Substitutions in a nanobody against Brachyspira Csm2

The nanobody covers a patch of the type III-A CRISPR-associated protein Csm2 from Brachyspira where the two ends of the chain come together. A helix near the C terminus presents a phenylalanine and two tyrosines. Beside it, the N-terminal region offers charged side chains, a leucine, an isoleucine and backbone available for hydrogen bonding.

Target sequence: MLDINKAKDFVENNLCRKNMKNELISQISTSQIRKFLSAVNKINNKINYRNNSDVLSDDIVAEIAYMRIQFAYILGKNKGNRELEKLHEKLDNAITDINNSKAKFINFARYVEAIVAYHKFYGGRD

Starting nanobody: EVQLVESGGGLVQPGRSLTLSCAASGFTVSSYYMGWYRQAPGKQRELVAIIMDFITHYADSVKGRFTISRDNAKNSIYLQMNSLRPEDTALYYCARRKEDGSGYDIDVWGQGTQVTVSS

The two are predicted to dock like this:
């Protein structure tokens, strides 16, 4: 299960490289990282939060399955970016753990938001 | 006028502590990524620490020894330096990261305060 408290460590240890000024700089562009977040937000906006059921509808589960294809497409357009590969692997593994759980999807979405925030903190570029 | 003024540098023995202060004027420190850089003789200026909101980052060489903090009421940032070593000898600069900039573009530098660690 993704641990939001470890998102900072993930970004700094896997998505960044150090430059000559000892600055730790994210190797994923702002446009790339926002595509991941945008895909997650589209699903999140469709979820019915008014009820307390933890079970996602079949159409939402299908949307989550399609999101894996969207993530793979982002990676495929950016061959050779090893940091993007690590991010994709981390998120794709986590998606398979969601199944139909609303709580696990919410945790996943919050983790992606944390990654975006730390990407900006570590000087993410476009 | 936007200004950063460092203070608190000096000559200290190895193993001792020192606190650097950076007073900002003309802007609100809590609205910017703020940092400390240092430059030793003959070396490039390098990042020591950065802070934004409650998020901090430190260079590996100072982790566990140095602490960056912010006091919004005094519009200041600080660098607490513990267990000082001779290799920490440098001119220390307060820096403001450019708003909406990419990477670590710095648009305001302080004048620097000298820290010398020698027995």
């Amino acid at each position: 299960m993704l641990d939001i408290n470890k998102a900072k460590d993930f970004v700094e240890n896997n998505l960044c490289r150090k430059n000559m000024k000892n600055e730790l700089i994210s190797q994923i562009s702002t446009s790339q990282i926002r595509k991941f977040l945008s895909a997650v937000n589209k699903i999140n906006n469709k979820i019915n939060y008014r009820n307390n059921s933890d079970v996602l509808s079949d159409d939402i589960v299908a949307e989550i399955a399609y999101m894996r294809i969207q993530f793979a497409y982002i990676l495929g357009k950016n061959k050779g970016n090893r940091e993007l590969e690590k991010l994709h692997e981390k998120l794709d593994n986590a998606i398979t753990d969601i199944n139909n759980s609303k709580a696990k999807f919410i945790n996943f979405a919050r983790y992606v938001e944390a990654i975006v925030a730390y990407h900006k903190f570590y000087g993410g570029r476009d | 006028e936007v200004q950063l003024v460092e203070s608190g540098g000096g000559l200290v023995q190895p193993g001792r502590s020192l606190t650097l202060s950076c007073a900002a004027s003309g802007f609100t420190v809590s609205s910017y990524y703020m940092g400390w850089y240092r430059q030793a003789p003959g070396k490039q200026r390098e990042l020591v620490a950065i802070i934004m909101d409650f998020i901090t980052h430190y260079a590996d060489s100072v982790k566990g020894r140095f602490t960056i903090s912010r006091d919004n009421a005094k519009n200041s940032i600080y660098l607490q330096m513990n267990s000082l070593r001779p290799e920490d000898t440098a001119l220390y600069y307060c820096a403001r990261r450019k708003e909406d900039g990419s990477g670590y573009d710095i648009d305001v530098w302080g004048q620097g305060t000298q820290v010398t660690v020698s027995s």

All structures and effects on binding described here come from computation rather than experiment. Residues are numbered sequentially along each chain, not by an antibody scheme.

In the starting model, the binder's Tyr33 (CDR1) and Ile50, Met52, Ile55 and His57 (CDR2) surround target Phe121, while CDR3 lies across the end of that helix. The framework also takes part: Tyr37 hydrogen bonds to target Glu23, and Asp60 and Lys63 form salt bridges with target Lys18 and Glu12. Each round modifies the best design so far, called the incumbent, and is judged against it.

Round 1 combines G103Y and Y104F in CDR3, and predicted binding is greatly reduced. In the incumbent, Gly103 makes a backbone hydrogen bond with target Gly123. Tyr104 rests against target Glu23, Leu24, Ile25, Tyr122 and Gly123 and hydrogen bonds to the Leu24 backbone. The variant cannot be placed reliably on the target, perhaps because of the added bulk at 103, the missing hydroxyl at 104, or both.

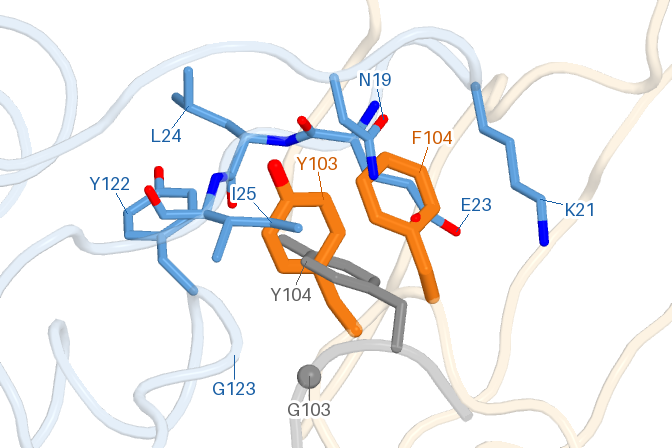
G103Y and Y104F laid onto the incumbent's pose, with old side chains in gray, new ones in orange and target residues, including Leu24 and Gly123, in blue. In every panel, a dashed line is a polar contact in that particular model; the text goes by what most predictions agree on, which may be fewer bonds.

Round 2 tests Y104V alone, which is predicted to be severely damaging. No dependable binding mode remains. A short, branched valine probably cannot span the two target segments that the tyrosine ring bridges.

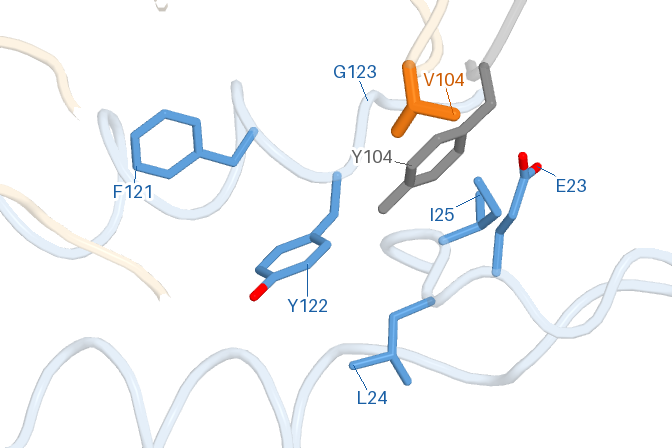
Y104V beside target Glu23, Leu24, Ile25 and Tyr122.

In round 3, Y33E with Y104N sharply reduces predicted binding. Both aromatic rings give way to smaller polar groups, and the complex becomes uncertain. Glutamate would bring a charge beside target Phe121, although losing Tyr104 could be explanation enough.

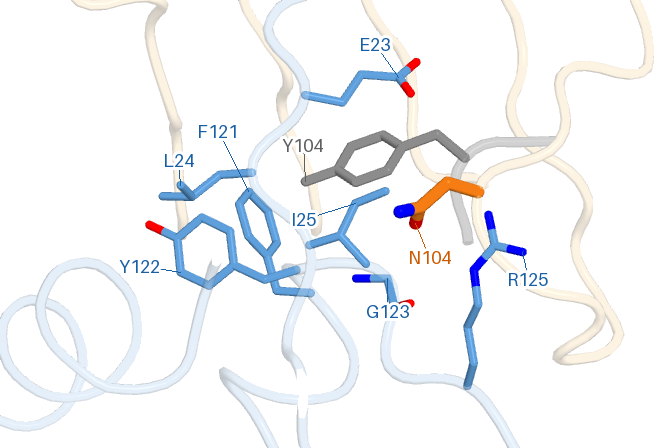
Y104N overlaid on the incumbent's pose near target Glu23, Leu24 and Ile25.

Round 4 makes H57V in CDR2, and predicted binding is much reduced. His57 touches target Leu24, Phe121 and Tyr122 and hydrogen bonds to the last of these. Valine has neither a flat ring nor polar side-chain atoms, which may be why no convincing complex emerges.

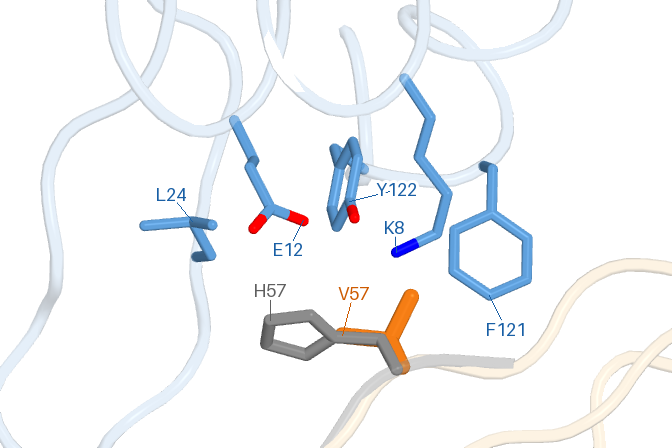
H57V superimposed on the incumbent's pose, with target Leu24, Phe121 and Tyr122.

The pair in round 5, G103N and Y104R, is predicted to be highly damaging. Asparagine restricts the backbone that meets target Gly123, and arginine puts a flexible, charged chain where a ring lay against target Leu24 and Ile25. Either could matter, and the model is too uncertain to distinguish them.

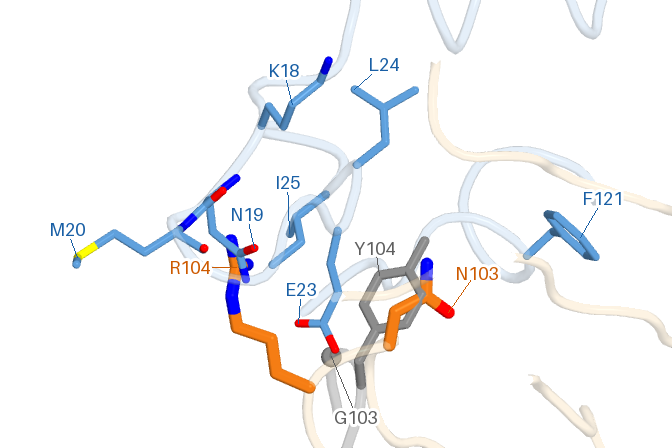
G103N and Y104R placed on the incumbent's pose near target Glu23, Leu24 and Ile25.

Round 6 introduces R97W and G103A in CDR3, with a large reduction in predicted binding. Arg97 hydrogen bonds to the backbone of target Lys120 and Phe121. Arginine suits the free carbonyls at the end of a helix, and tryptophan is unlikely to imitate it. Alanine may also disturb the loop, however, and there is no trustworthy structure to inspect.

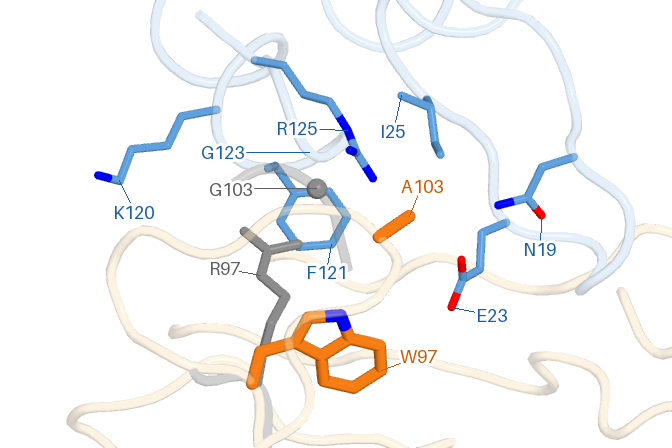
R97W and G103A overlaid on the incumbent's pose, with target Lys120, Phe121 and Gly123.

With H57D and S102F in round 7, predicted binding is again strongly reduced. Aspartate substitutes a charge for the ring lying among target Leu24, Phe121 and Tyr122, while phenylalanine enlarges a small CDR3 residue that touches target Arg125. The variant finds no clear orientation, and round 4 suggests that removing His57 could suffice.

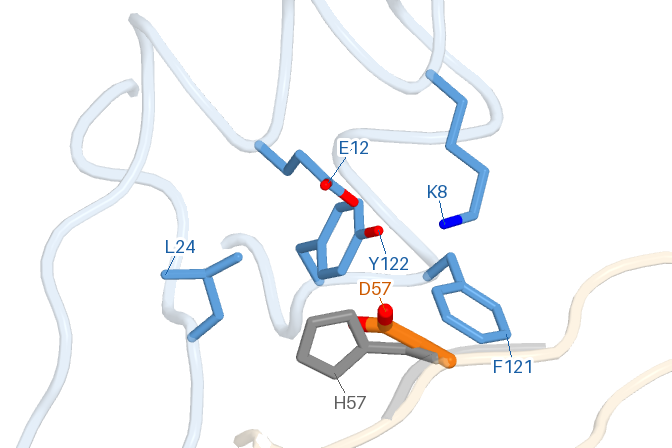
H57D set on the incumbent's pose near target Glu12, Leu24, Phe121 and Tyr122.

Round 8 makes I50A in CDR2, and predicted binding is improved. Isoleucine presses against target Phe121, whereas alanine only grazes it. The binder's Ile55 also loses contact with target Lys8, and its Tyr104 with target Gly123. These losses do not explain the gain. The variant replaces the starting design as incumbent.

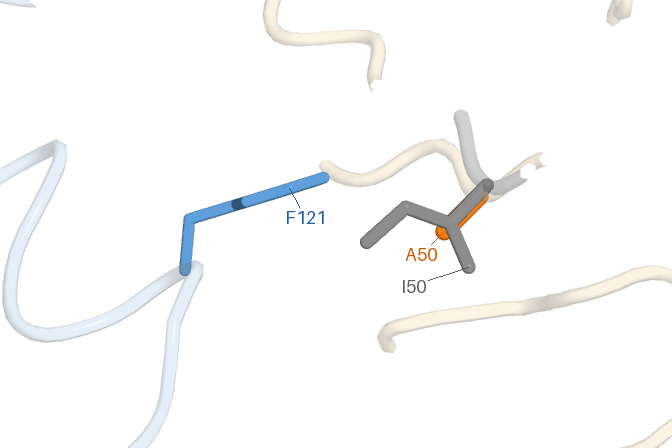
I50A next to target Phe121.

In round 9, I55V and T56P together are predicted to be very damaging. Ile55 lies against target Tyr118 and Phe121, and the Thr56 backbone hydrogen bonds to target Lys8. Valine shortens the nonpolar reach, while proline constrains the backbone and removes its amide hydrogen. Either might account for the lack of a well-defined complex.

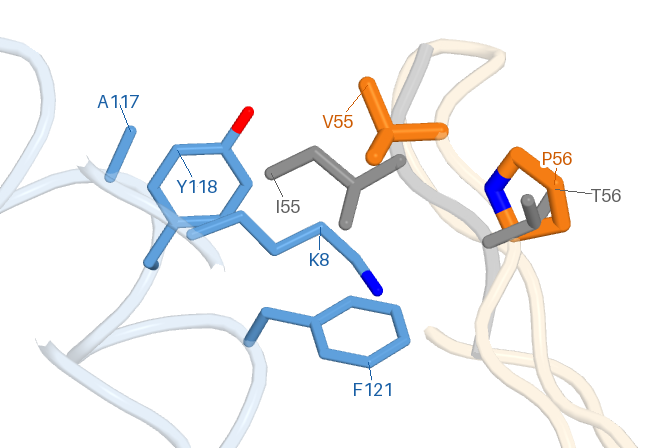
I55V and T56P laid onto the incumbent's pose, with target Lys8, Tyr118 and Phe121.

Round 10 pairs A50I with Y104N, greatly reducing predicted binding. Restoring isoleucine makes this simply the starting design with Asn104, yet it no longer settles convincingly on the target. That points to the missing tyrosine, which covers target Glu23, Leu24, Ile25 and Tyr122 in the incumbent.

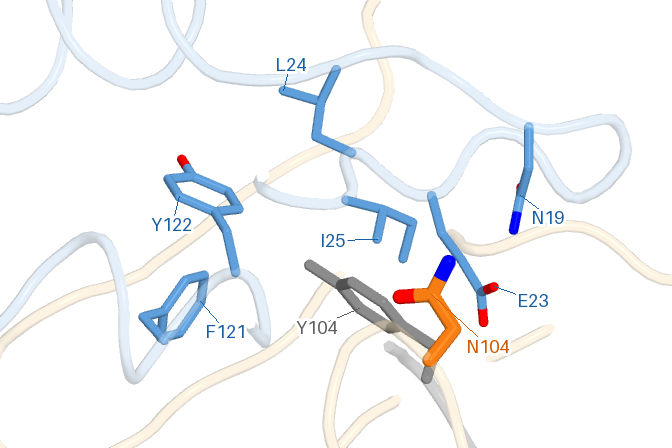
Y104N superimposed on the incumbent's pose beside target Glu23, Leu24, Ile25 and Tyr122.

I55M, in round 11, is predicted to be tolerated. Methionine keeps the contacts with target Tyr118 and Phe121 and extends to Ala117, while the binder's Ala50 now sits against Phe121. A flexible nonpolar chain seems to fit here, but the extra contacts bring no clear benefit and the incumbent keeps Ile55.

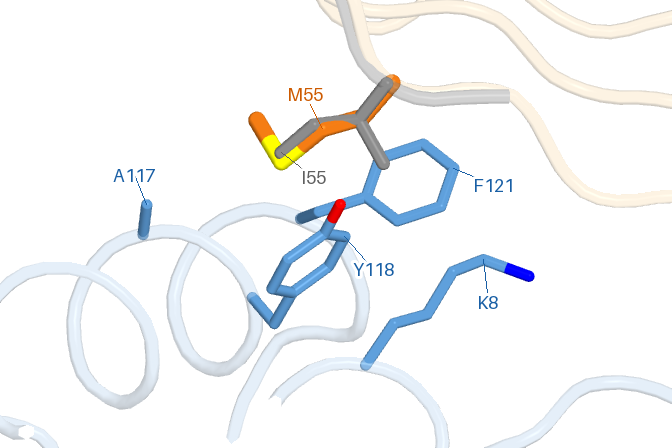
I55M with target Ala117, Tyr118 and Phe121.

Round 12 makes A59E in CDR2 and leaves predicted binding essentially unchanged. Alanine scarcely reaches target Asn22, whereas glutamate lies against it, and the binder's Glu46 gains a hydrogen bond to the same residue. Such polar contacts may only repay the cost of displacing water. The substitution is not kept.

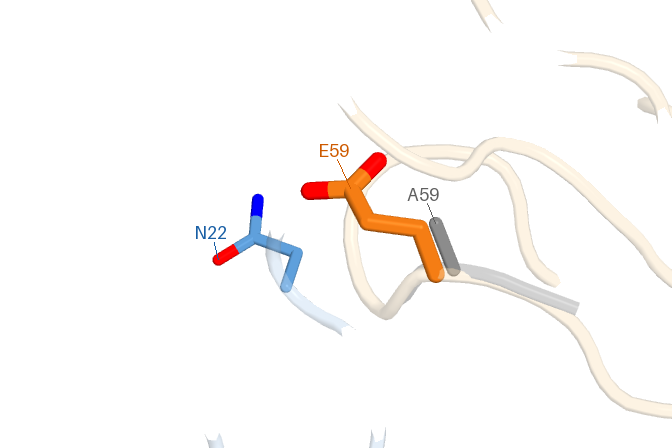
A59E beside target Asn22.

In round 13, I55W and Y104K reduce predicted binding severely. Tryptophan may be too large for the place isoleucine occupies against target Tyr118 and Phe121, but the variant has no reliable placement to show this. Lysine meanwhile removes the ring from target Leu24 and Ile25, so tryptophan cannot be judged separately.

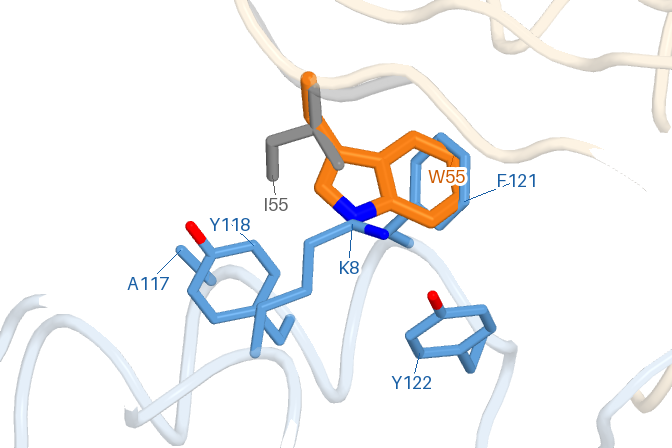
I55W overlaid on the incumbent's pose near target Ala117, Tyr118 and Phe121.

Round 14 combines Y33V and I55M, a pairing predicted to be advantageous. Valine still touches target Phe121, and methionine again adds target Ala117. The binder's Ala50 closes on Phe121, and its Glu46 and Leu47 engage target Asn22, although Tyr104 loses both its packing and its hydrogen bond with target Leu24. Since I55M alone is neutral, the gain probably comes from the smaller residue at 33, by itself or together with methionine. Both substitutions pass into the incumbent.

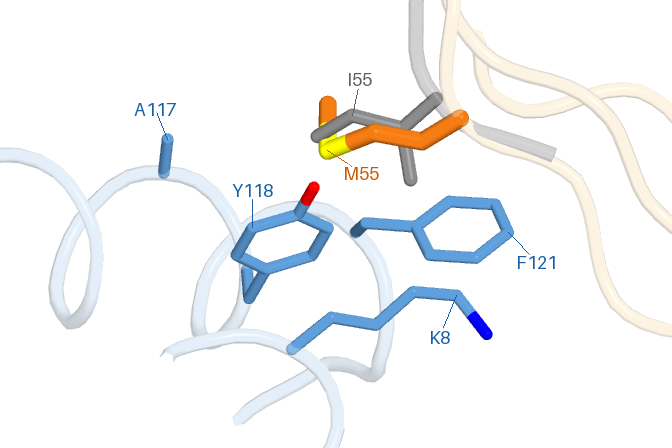
I55M among target Lys8, Ala117, Tyr118 and Phe121.

With A50I and M52R in round 15, predicted binding is improved. Both positions touch target Phe121 before and after, but Arg52 drops methionine's contact with target Lys120. Arginine can rest its long side chain on an aromatic ring while keeping its charge near water. Elsewhere, the binder regains hydrogen bonds from His57 to target Tyr122 and from Gly103 to target Gly123, as well as the contact of Ser102 with target Arg125. A backbone hydrogen bond between its Gly101 and target Asp126 is lost. Neither substitution can be credited alone, and both are kept.

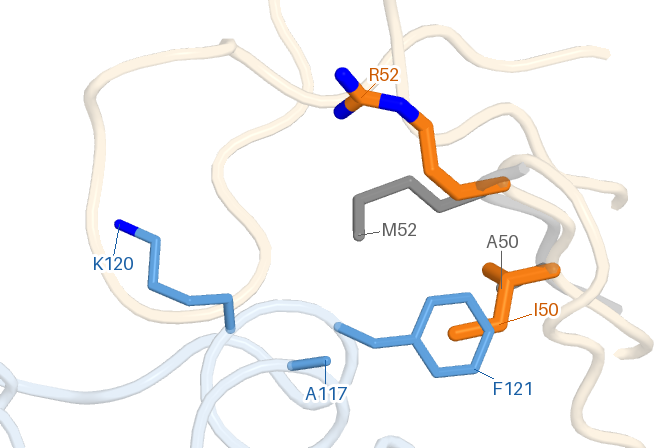
A50I and M52R with target Ala117, Lys120 and Phe121.

This variant is the best of the series. It differs from the start by Y33V, M52R and I55M, position 50 having returned to isoleucine. Its predicted binding is greatly improved over the starting design, and the interface is modelled with moderate confidence.

Final nanobody: EVQLVESGGGLVQPGRSLTLSCAASGFTVSSYVMGWYRQAPGKQRELVAIIRDFMTHYADSVKGRFTISRDNAKNSIYLQMNSLRPEDTALYYCARRKEDGSGYDIDVWGQGTQVTVSS

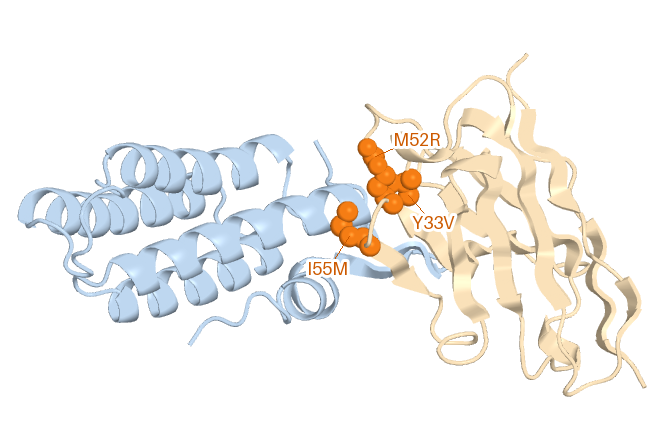
The final complex, with the target in pale blue, the binder in pale orange and the side chains from Y33V, M52R and I55M as orange spheres.

Against this target, the predictions favor a binder that encloses target Phe121 with largely nonpolar surfaces. The best combination tried has a compact valine at 33, isoleucine at 50, arginine at 52 and a methionine at 55 that also reaches target Ala117 and Tyr118. These positions allow some adjustment, and the preferred size at 50 may depend on its neighbours, since alanine does better in the starting background.

The predictions also favor keeping the rings of the binder's His57 and Tyr104 beside target Leu24, and avoiding small or charged replacements there. Arg97, Gly103 and Thr56 supply hydrogen bonds involving backbone and are best left in place, although each is changed only alongside another substitution. The framework's polar contacts with target Glu12, Lys18 and Glu23 are present in both the starting and final designs but are untested, while adding a contact with target Asn22 from position 59 brings no predicted gain.